Biochemist: The target is an M23 family metallopeptidase from Clostridiaceae: MIQPKPQPKKKHRQQKPQQTNAAKSLVLNFNDSTRMTWPVRGNVILDYSMDKTIYFPTLDQYKCNPGVVIQGDVSTPVVAPANAKVQEIGSNEEIGNYVVLNMGNKYTAVCGQLKELKVTANEYVKEGQVLGYIAEPTKYYSVEGANLFFEVTHEDKAIDPLDHMQ

The starting binder is a nanobody: EVQLVESGGGLVQPGGSLRLSCAASDYISIFREMGWYRQAPGKGREFVAAIPRDGITNYADSVKGRFTISRDNSKNTVYLQMNSLRAEDTAVYYCAARLRKDSDYDYWGQGTQVTVSS

Modelled complex:
Amino acid sequence: MIQPKPQPKKKHRQQKPQQTNAAKSLVLNFNDSTRMTWPVRGNVILDYSMDKTIYFPTLDQYKCNPGVVIQGDVSTPVVAPANAKVQEIGSNEEIGNYVVLNMGNKYTAVCGQLKELKVTANEYVKEGQVLGYIAEPTKYYSVEGANLFFEVTHEDKAIDPLDHMQ
Amino acid sequence: EVQLVESGGGLVQPGGSLRLSCAASDYISIFREMGWYRQAPGKGREFVAAIPRDGITNYADSVKGRFTISRDNSKNTVYLQMNSLRAEDTAVYYCAARLRKDSDYDYWGQGTQVTVSS
């Protein structure tokens, strides 16, 4: 009796074509009033700021920040902020391993600085489901230390994630 | 559930100083704004000071130049430094917080009594 991943269930007259190994689908209906679960709870050490620059200690630069940087210990579990479909899994030098979540209605979220991912592309995940764990920071965040990079977009434009937090 | 607990109140002579503390049970960096309100006997609750996450503070006219609001995210605490206290500053002081920029304050402490005796 193996339960590889917990998935939150959403309303959307969905069909489950197979009980075993079948991808489950969820209704993705994120909207302007939706409140997210924090993907990790921690101190926000770099704020969202697209209308003005903020100081990034590691880079010794002022730049805009399209997301938030949340302090957390290495190996802290990172959870899905809402029901979503994993749109992309990737890696880059700035935010390390990351997961892109499609939450519906042109809302997406990115969780970066991850290790030991528990999800794969095109998988549906429930709000609160573990996506992975906080990794050692990339060289772009060495002074900030271990963290989660968390970005939310609506219609391909970054928005302040804290406006949607519960 | 976020809890806010005020401390530092007490009895003080006019012209004296007090520092109030508001300890939060959660990270204060998650709030859009924290602030202080006060309520004297027989009066409504009135605004004293606010500190938004971006740090640009606001004060009631009656306290400008005498009171300073500040915060320490590492201690999850907001402070109100009250100098040059007057009899009319006597009140219960409440810490308050809100998560979103367009909402009312959602979280309130139980209050701490400040008494300025002449």

Where do they meet?

Structural biologist: Mostly on target loops, including R35 to D47, and at the helical L162 and D163. The binder reaches them with all three CDR loops. I number each chain sequentially, without an antibody scheme. Every structure and binding effect here is a computed prediction, not a measurement. Each candidate is built on the template, meaning the best design so far.

Biochemist: Binder S29, in CDR1, hydrogen-bonds to target N43 and the V44 backbone. Say we engineer in S29->D. Gain, loss, or no real change?

Structural biologist: A predicted loss, with no reliable pose. Aspartate adds charge and cannot donate a hydrogen bond as serine does, which may spoil that pairing.

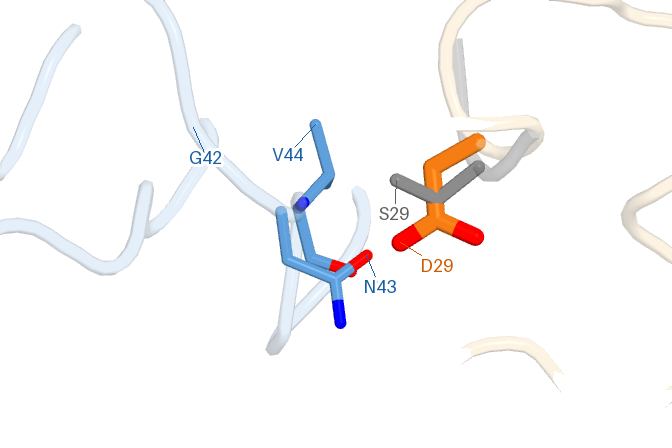
S29->D overlaid on the template's pose, with the old side chain gray, the new one orange and target G42, N43 and V44 blue. Each close-up shows one of several predicted models, with close polar atoms joined by dashes; some don't hold up in repeat predictions, and the text doesn't count them.

Biochemist: Binder R100, in CDR3, rests against target R35, another positive charge. How does R100->G stack up against the template?

Structural biologist: Behind it in predicted binding, and its placement is uncertain. Arginine's contact may be worth more than the repulsion costs, or glycine may loosen the loop.

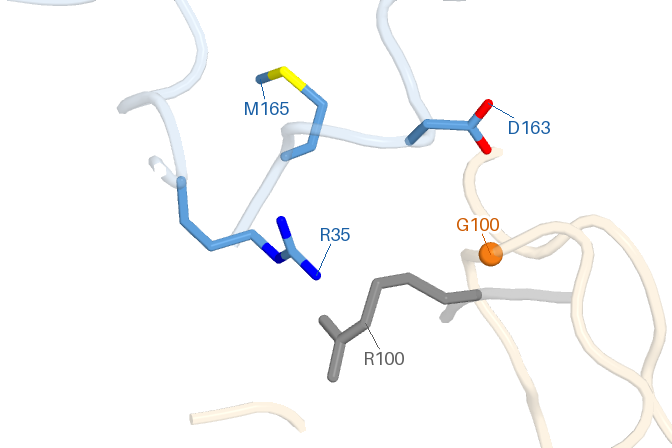
R100->G beside target R35, D163 and M165.

Biochemist: In CDR1, Y27 lies against target G42 and N43, while R32 forms salt bridges with target D160 and D163. Would Y27->N with R32->Y be an upgrade?

Structural biologist: No, a predicted downgrade, without a dependable pose. An aromatic contact and a positive charge go together, so either could be responsible.

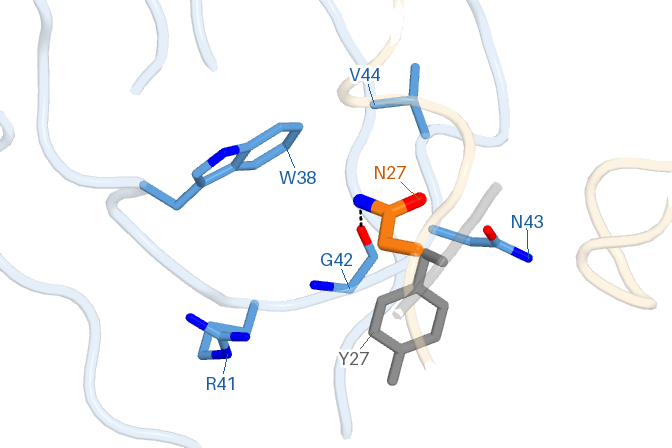
Y27->N near target W38, R41, G42 and N43.

Biochemist: Binder R53, in CDR2, touches target L162 and pairs with D47 and D160. Say we combine R53->E with R32->P, replacing both arginines at these acids. Gain or loss?

Structural biologist: A computed loss, and no convincing pose emerges. Glutamate probably repels the acids, while proline removes a charge and constrains the backbone. Their effects can't be separated.

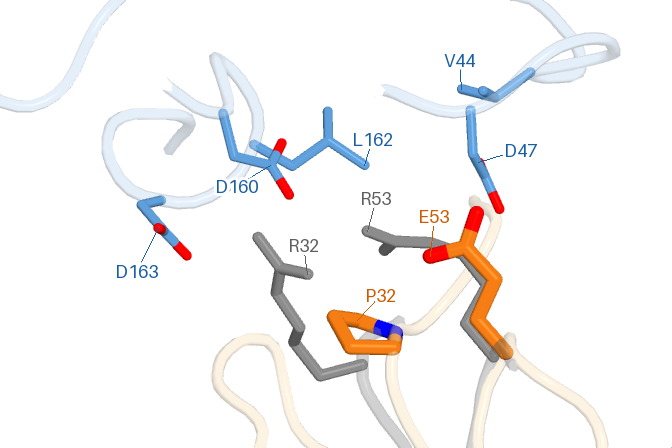
R53->E and R32->P overlaid on the template's pose, with target D47, D160, L162 and D163.

Biochemist: Binder I30, in CDR1, leans on target W38, and binder R100 on target R35. How does I30->T with R100->W compare?

Structural biologist: It is predicted to fall behind, with no clear docking position. Threonine offers W38 less hydrophobic surface, and tryptophan may fit poorly at 100, but neither is tested alone.

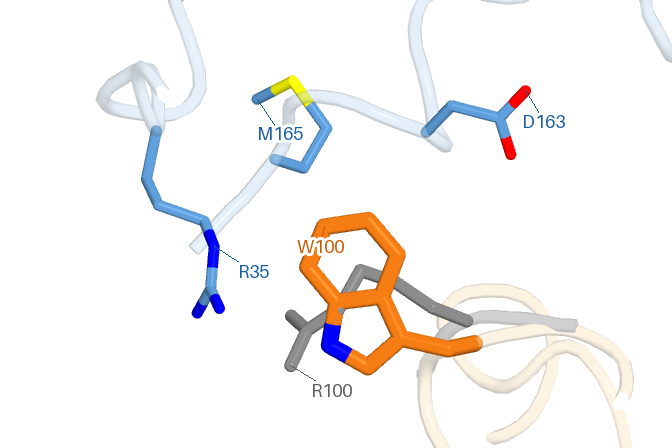
R100->W overlaid on the template's pose, with target R35, D163 and M165.

Biochemist: Binder S29 bonds to target N43 and V44, while L99 in CDR3 only grazes target Q166. Suppose someone swaps in S29->T and L99->Q. An upgrade?

Structural biologist: Yes, a predicted upgrade, and both enter the template. T29 keeps the hydrogen bonds and also nestles against N43 and V44. Q99 hydrogen-bonds to the Q166 backbone, though binder R53 loses its salt bridge to target D160. Threonine's extra methyl and glutamine's amide could each contribute.

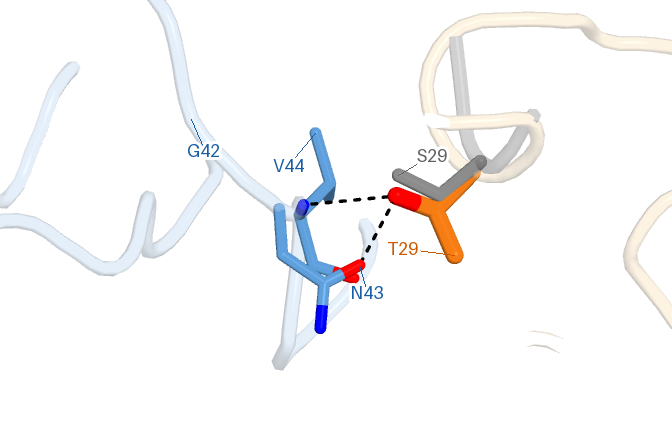
S29->T beside target G42, N43 and V44.

Biochemist: Say we make R32->Y alone, replacing the partner of target D160 and D163. Gain, loss, or no real change?

Structural biologist: A large predicted loss, with no trustworthy pose. This isolates position 32, where neutral tyrosine presumably cannot replace a positive charge between carboxylates.

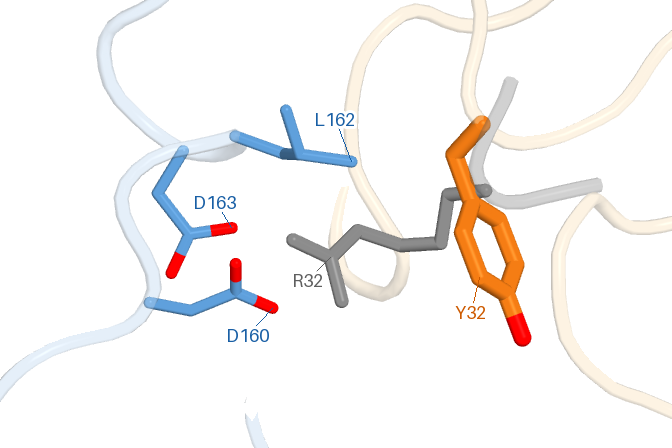
R32->Y beside target D160, L162 and D163.

Biochemist: Binder D26, in CDR1, forms a salt bridge with target R41. How does D26->E stack up?

Structural biologist: Roughly level in the prediction, so D26 stays. Glutamate makes the same bridge, suggesting that the flexible arginine accommodates either length of acid.

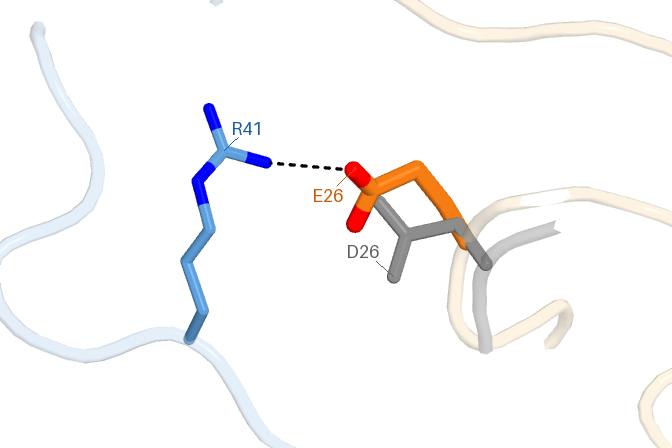
D26->E beside target R41.

Biochemist: Binder Y27 lies along target G42 and N43, while D104 in CDR3 has no lasting contact. Would Y27->G with D104->G be an upgrade?

Structural biologist: No, a steep predicted downgrade, and the pose is unresolved. Losing the ring is a plausible cause, although the glycines could also make both loops too flexible.

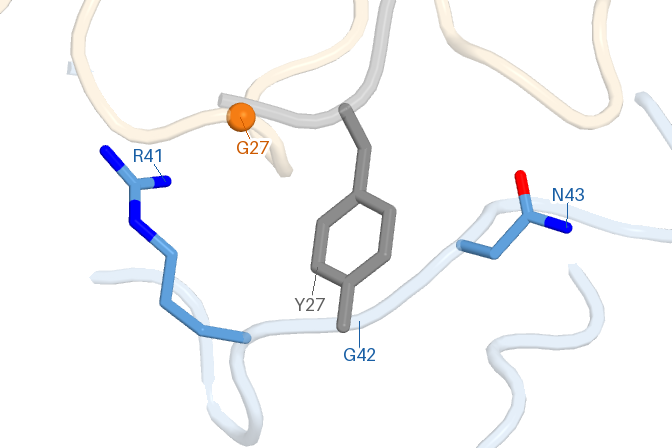
Y27->G overlaid on the template's pose, with target R41, G42 and N43.

Biochemist: Binder R100 sits against target R35, and Y107 in CDR3 has no consistent target partner. Say we introduce R100->K and Y107->N. Gain or loss?

Structural biologist: A modelled loss. Lysine still touches R35 with the same charge, and N107 has no steady contact either. The contacts don't explain this result.

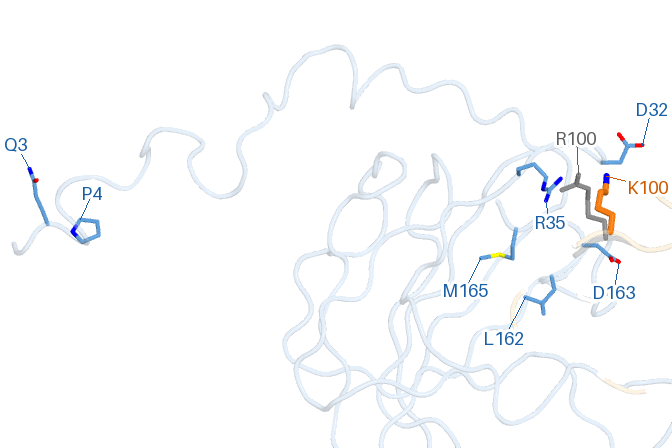
R100->K with target residues including R35, L162, D163 and M165.

Biochemist: Binder Q99 bonds to the target's Q166 backbone, next to the contact between binder R100 and target R35. How does Q99->L with R100->G compare with the template?

Structural biologist: Behind it, by prediction. L99 rests on target M165 and Q166 without the hydrogen bond, G100 only brushes target L162 and D163, and binder T29 no longer nestles against target V44. Nonpolar contact apparently fails to cover those losses. R100->G is also unfavorable alone, so the share due to leucine is unclear.

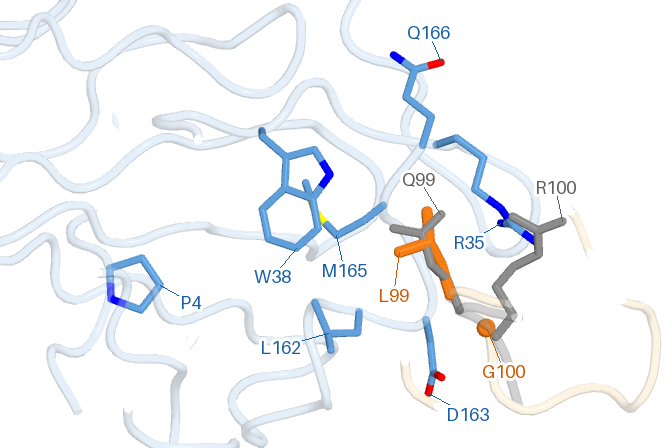
Q99->L and R100->G near target R35, L162, D163, M165 and Q166.

Biochemist: Suppose someone swaps in R32->G, at the bridges to target D160 and D163, and D106->L, at a CDR3 position with no stable contact. An upgrade?

Structural biologist: No, a large computed downgrade, with no credible placement. Losing the salt bridges is the likely reason, as with tyrosine at 32, though D106->L may contribute.

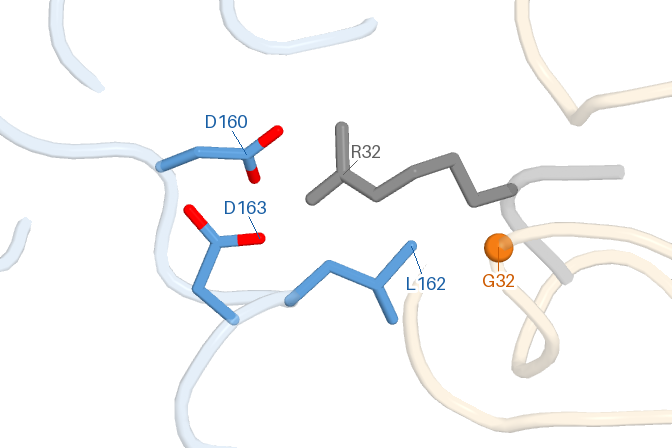
R32->G beside target D160, L162 and D163.

Biochemist: Binder I30 touches target W38. Say we engineer in I30->W. Gain, loss, or no real change?

Structural biologist: A predicted gain, and this becomes the template. W30 contacts target W38 and R41 and hydrogen-bonds to the G42 backbone. A broad ring carrying a donor seems to suit this mix of side-chain surface and exposed backbone. Elsewhere, binder R32 and Q99 meet target L162, and binder D54 forms a salt bridge with target K52, while a backbone hydrogen bond between binder K101 and target D163 disappears.

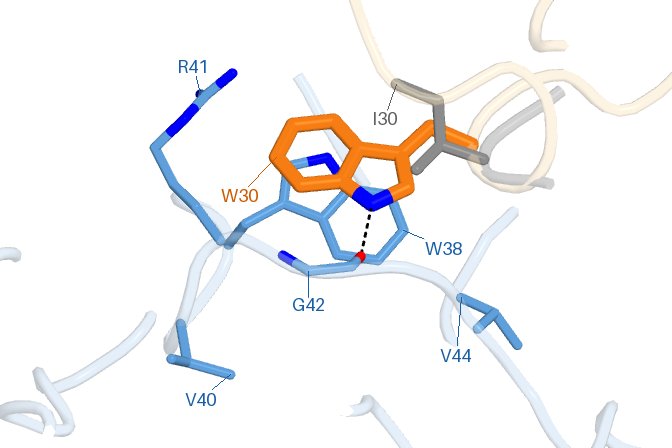
I30->W among target W38, V40, R41, G42 and V44.

Biochemist: Binder Y27 covers target R41, G42 and N43. How does Y27->W stack up?

Structural biologist: Far behind in predicted binding. Tryptophan touches the same residues, but binder D54 loses target K52 and binder Q99 loses target L162. Perhaps the bigger ring shifts the whole binder, since the local contacts don't account for the drop.

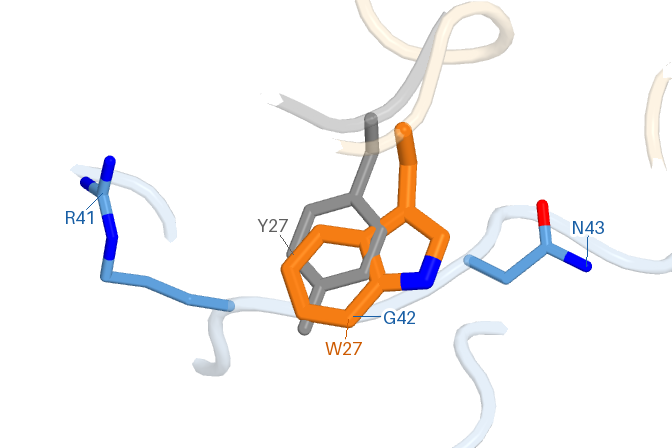
Y27->W beside target R41, G42 and N43.

Biochemist: Binder W30 engages target W38, R41 and G42, while its neighbor F31 just skims target L162. Would W30->Y with F31->Y be an upgrade?

Structural biologist: Yes, a predicted upgrade, and both join the template. Y30 keeps the W38 and R41 contacts and the G42 backbone bond, and also fits against target G42 and V44. Y31 has no steady contact, and binder Q99 leaves target L162. A better fit at 30 is plausible, but Y31 could help by shaping the loop.

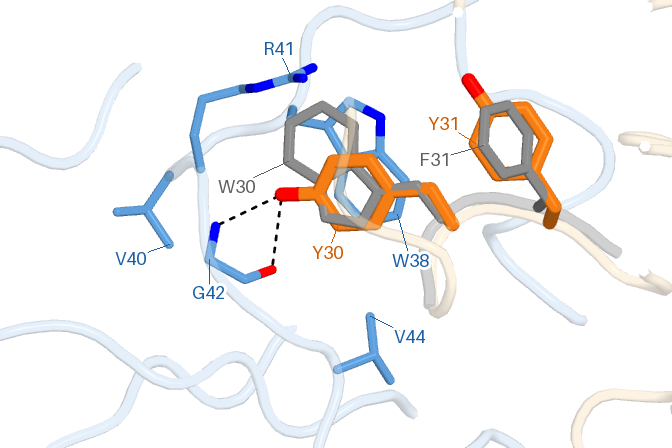
W30->Y and F31->Y with target W38, V40, R41, G42 and V44.

Biochemist: Binder R32 still pairs with target D160 and D163, and R98 in CDR3 has no regular target contact. Say we combine R32->Y and R98->A. Gain or loss?

Structural biologist: A large predicted loss, without a reliable pose. That matches R32->Y alone, so it tells us little about R98->A.

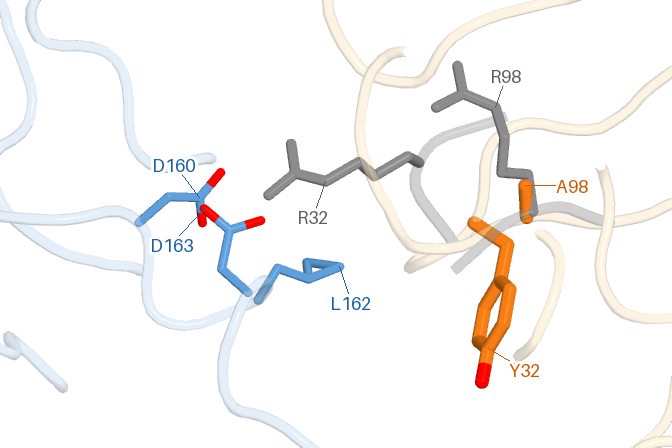
R32->Y and R98->A overlaid on the template's pose, with target D160, L162 and D163.

Biochemist: Take Y27->Q, replacing the ring on target R41, G42 and N43, with R32->I, replacing the charge at target D160 and D163. How does that candidate compare?

Structural biologist: It is predicted to be far behind, with no settled pose. Glutamine lacks the flat ring and isoleucine cannot form salt bridges, so both may cost something.

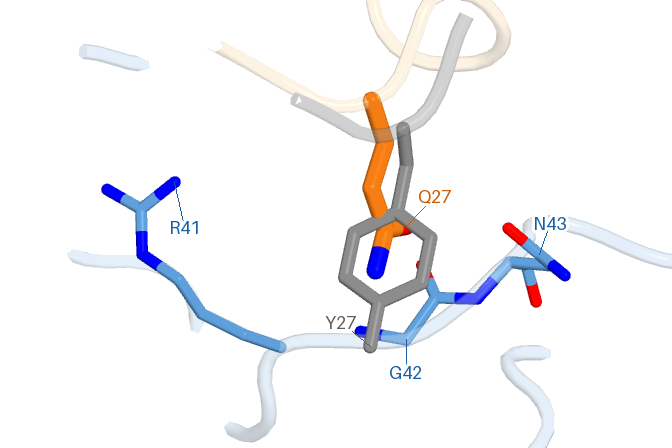
Y27->Q beside target R41, G42 and N43.

Biochemist: Which design comes out best overall?

Structural biologist: The one carrying S29->T, I30->Y, F31->Y and L99->Q. Its predicted binding is far better than the starting design's, and its interface is modelled with confidence: EVQLVESGGGLVQPGGSLRLSCAASDYITYYREMGWYRQAPGKGREFVAAIPRDGITNYADSVKGRFTISRDNSKNTVYLQMNSLRAEDTAVYYCAARQRKDSDYDYWGQGTQVTVSS

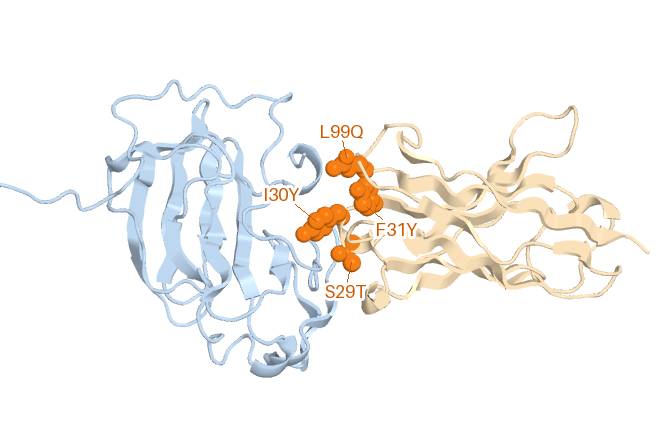
The final complex, with the target pale blue, the binder pale orange and the side chains that differ from the start as orange spheres.

Biochemist: So what does this target want from a binder?

Structural biologist: The predictions favor a CDR1 that fits closely along target W38 to V44. That means tyrosine at 27, a small hydroxyl side chain such as threonine at 29, and an aromatic at 30 that can hydrogen-bond to the target's G42 backbone. Either acid at 26 can pair with target R41.

They also favor matched charges around that patch, most clearly binder R32 against target D160 and D163. Binder R53, D54 and K101 pair with target D47, K52 and D163 respectively, though none is tested alone. In CDR3, Q99 and R100 hydrogen-bond to the target backbone at Q166 and M165.

The predictions argue against removing R32, putting aspartate at 29, or enlarging Y27 to tryptophan. Candidates with smaller residues at 27 also fall behind, though always alongside another substitution. Every candidate replacing binder R100 does too, so its closeness to target R35 is not enough reason to remove it.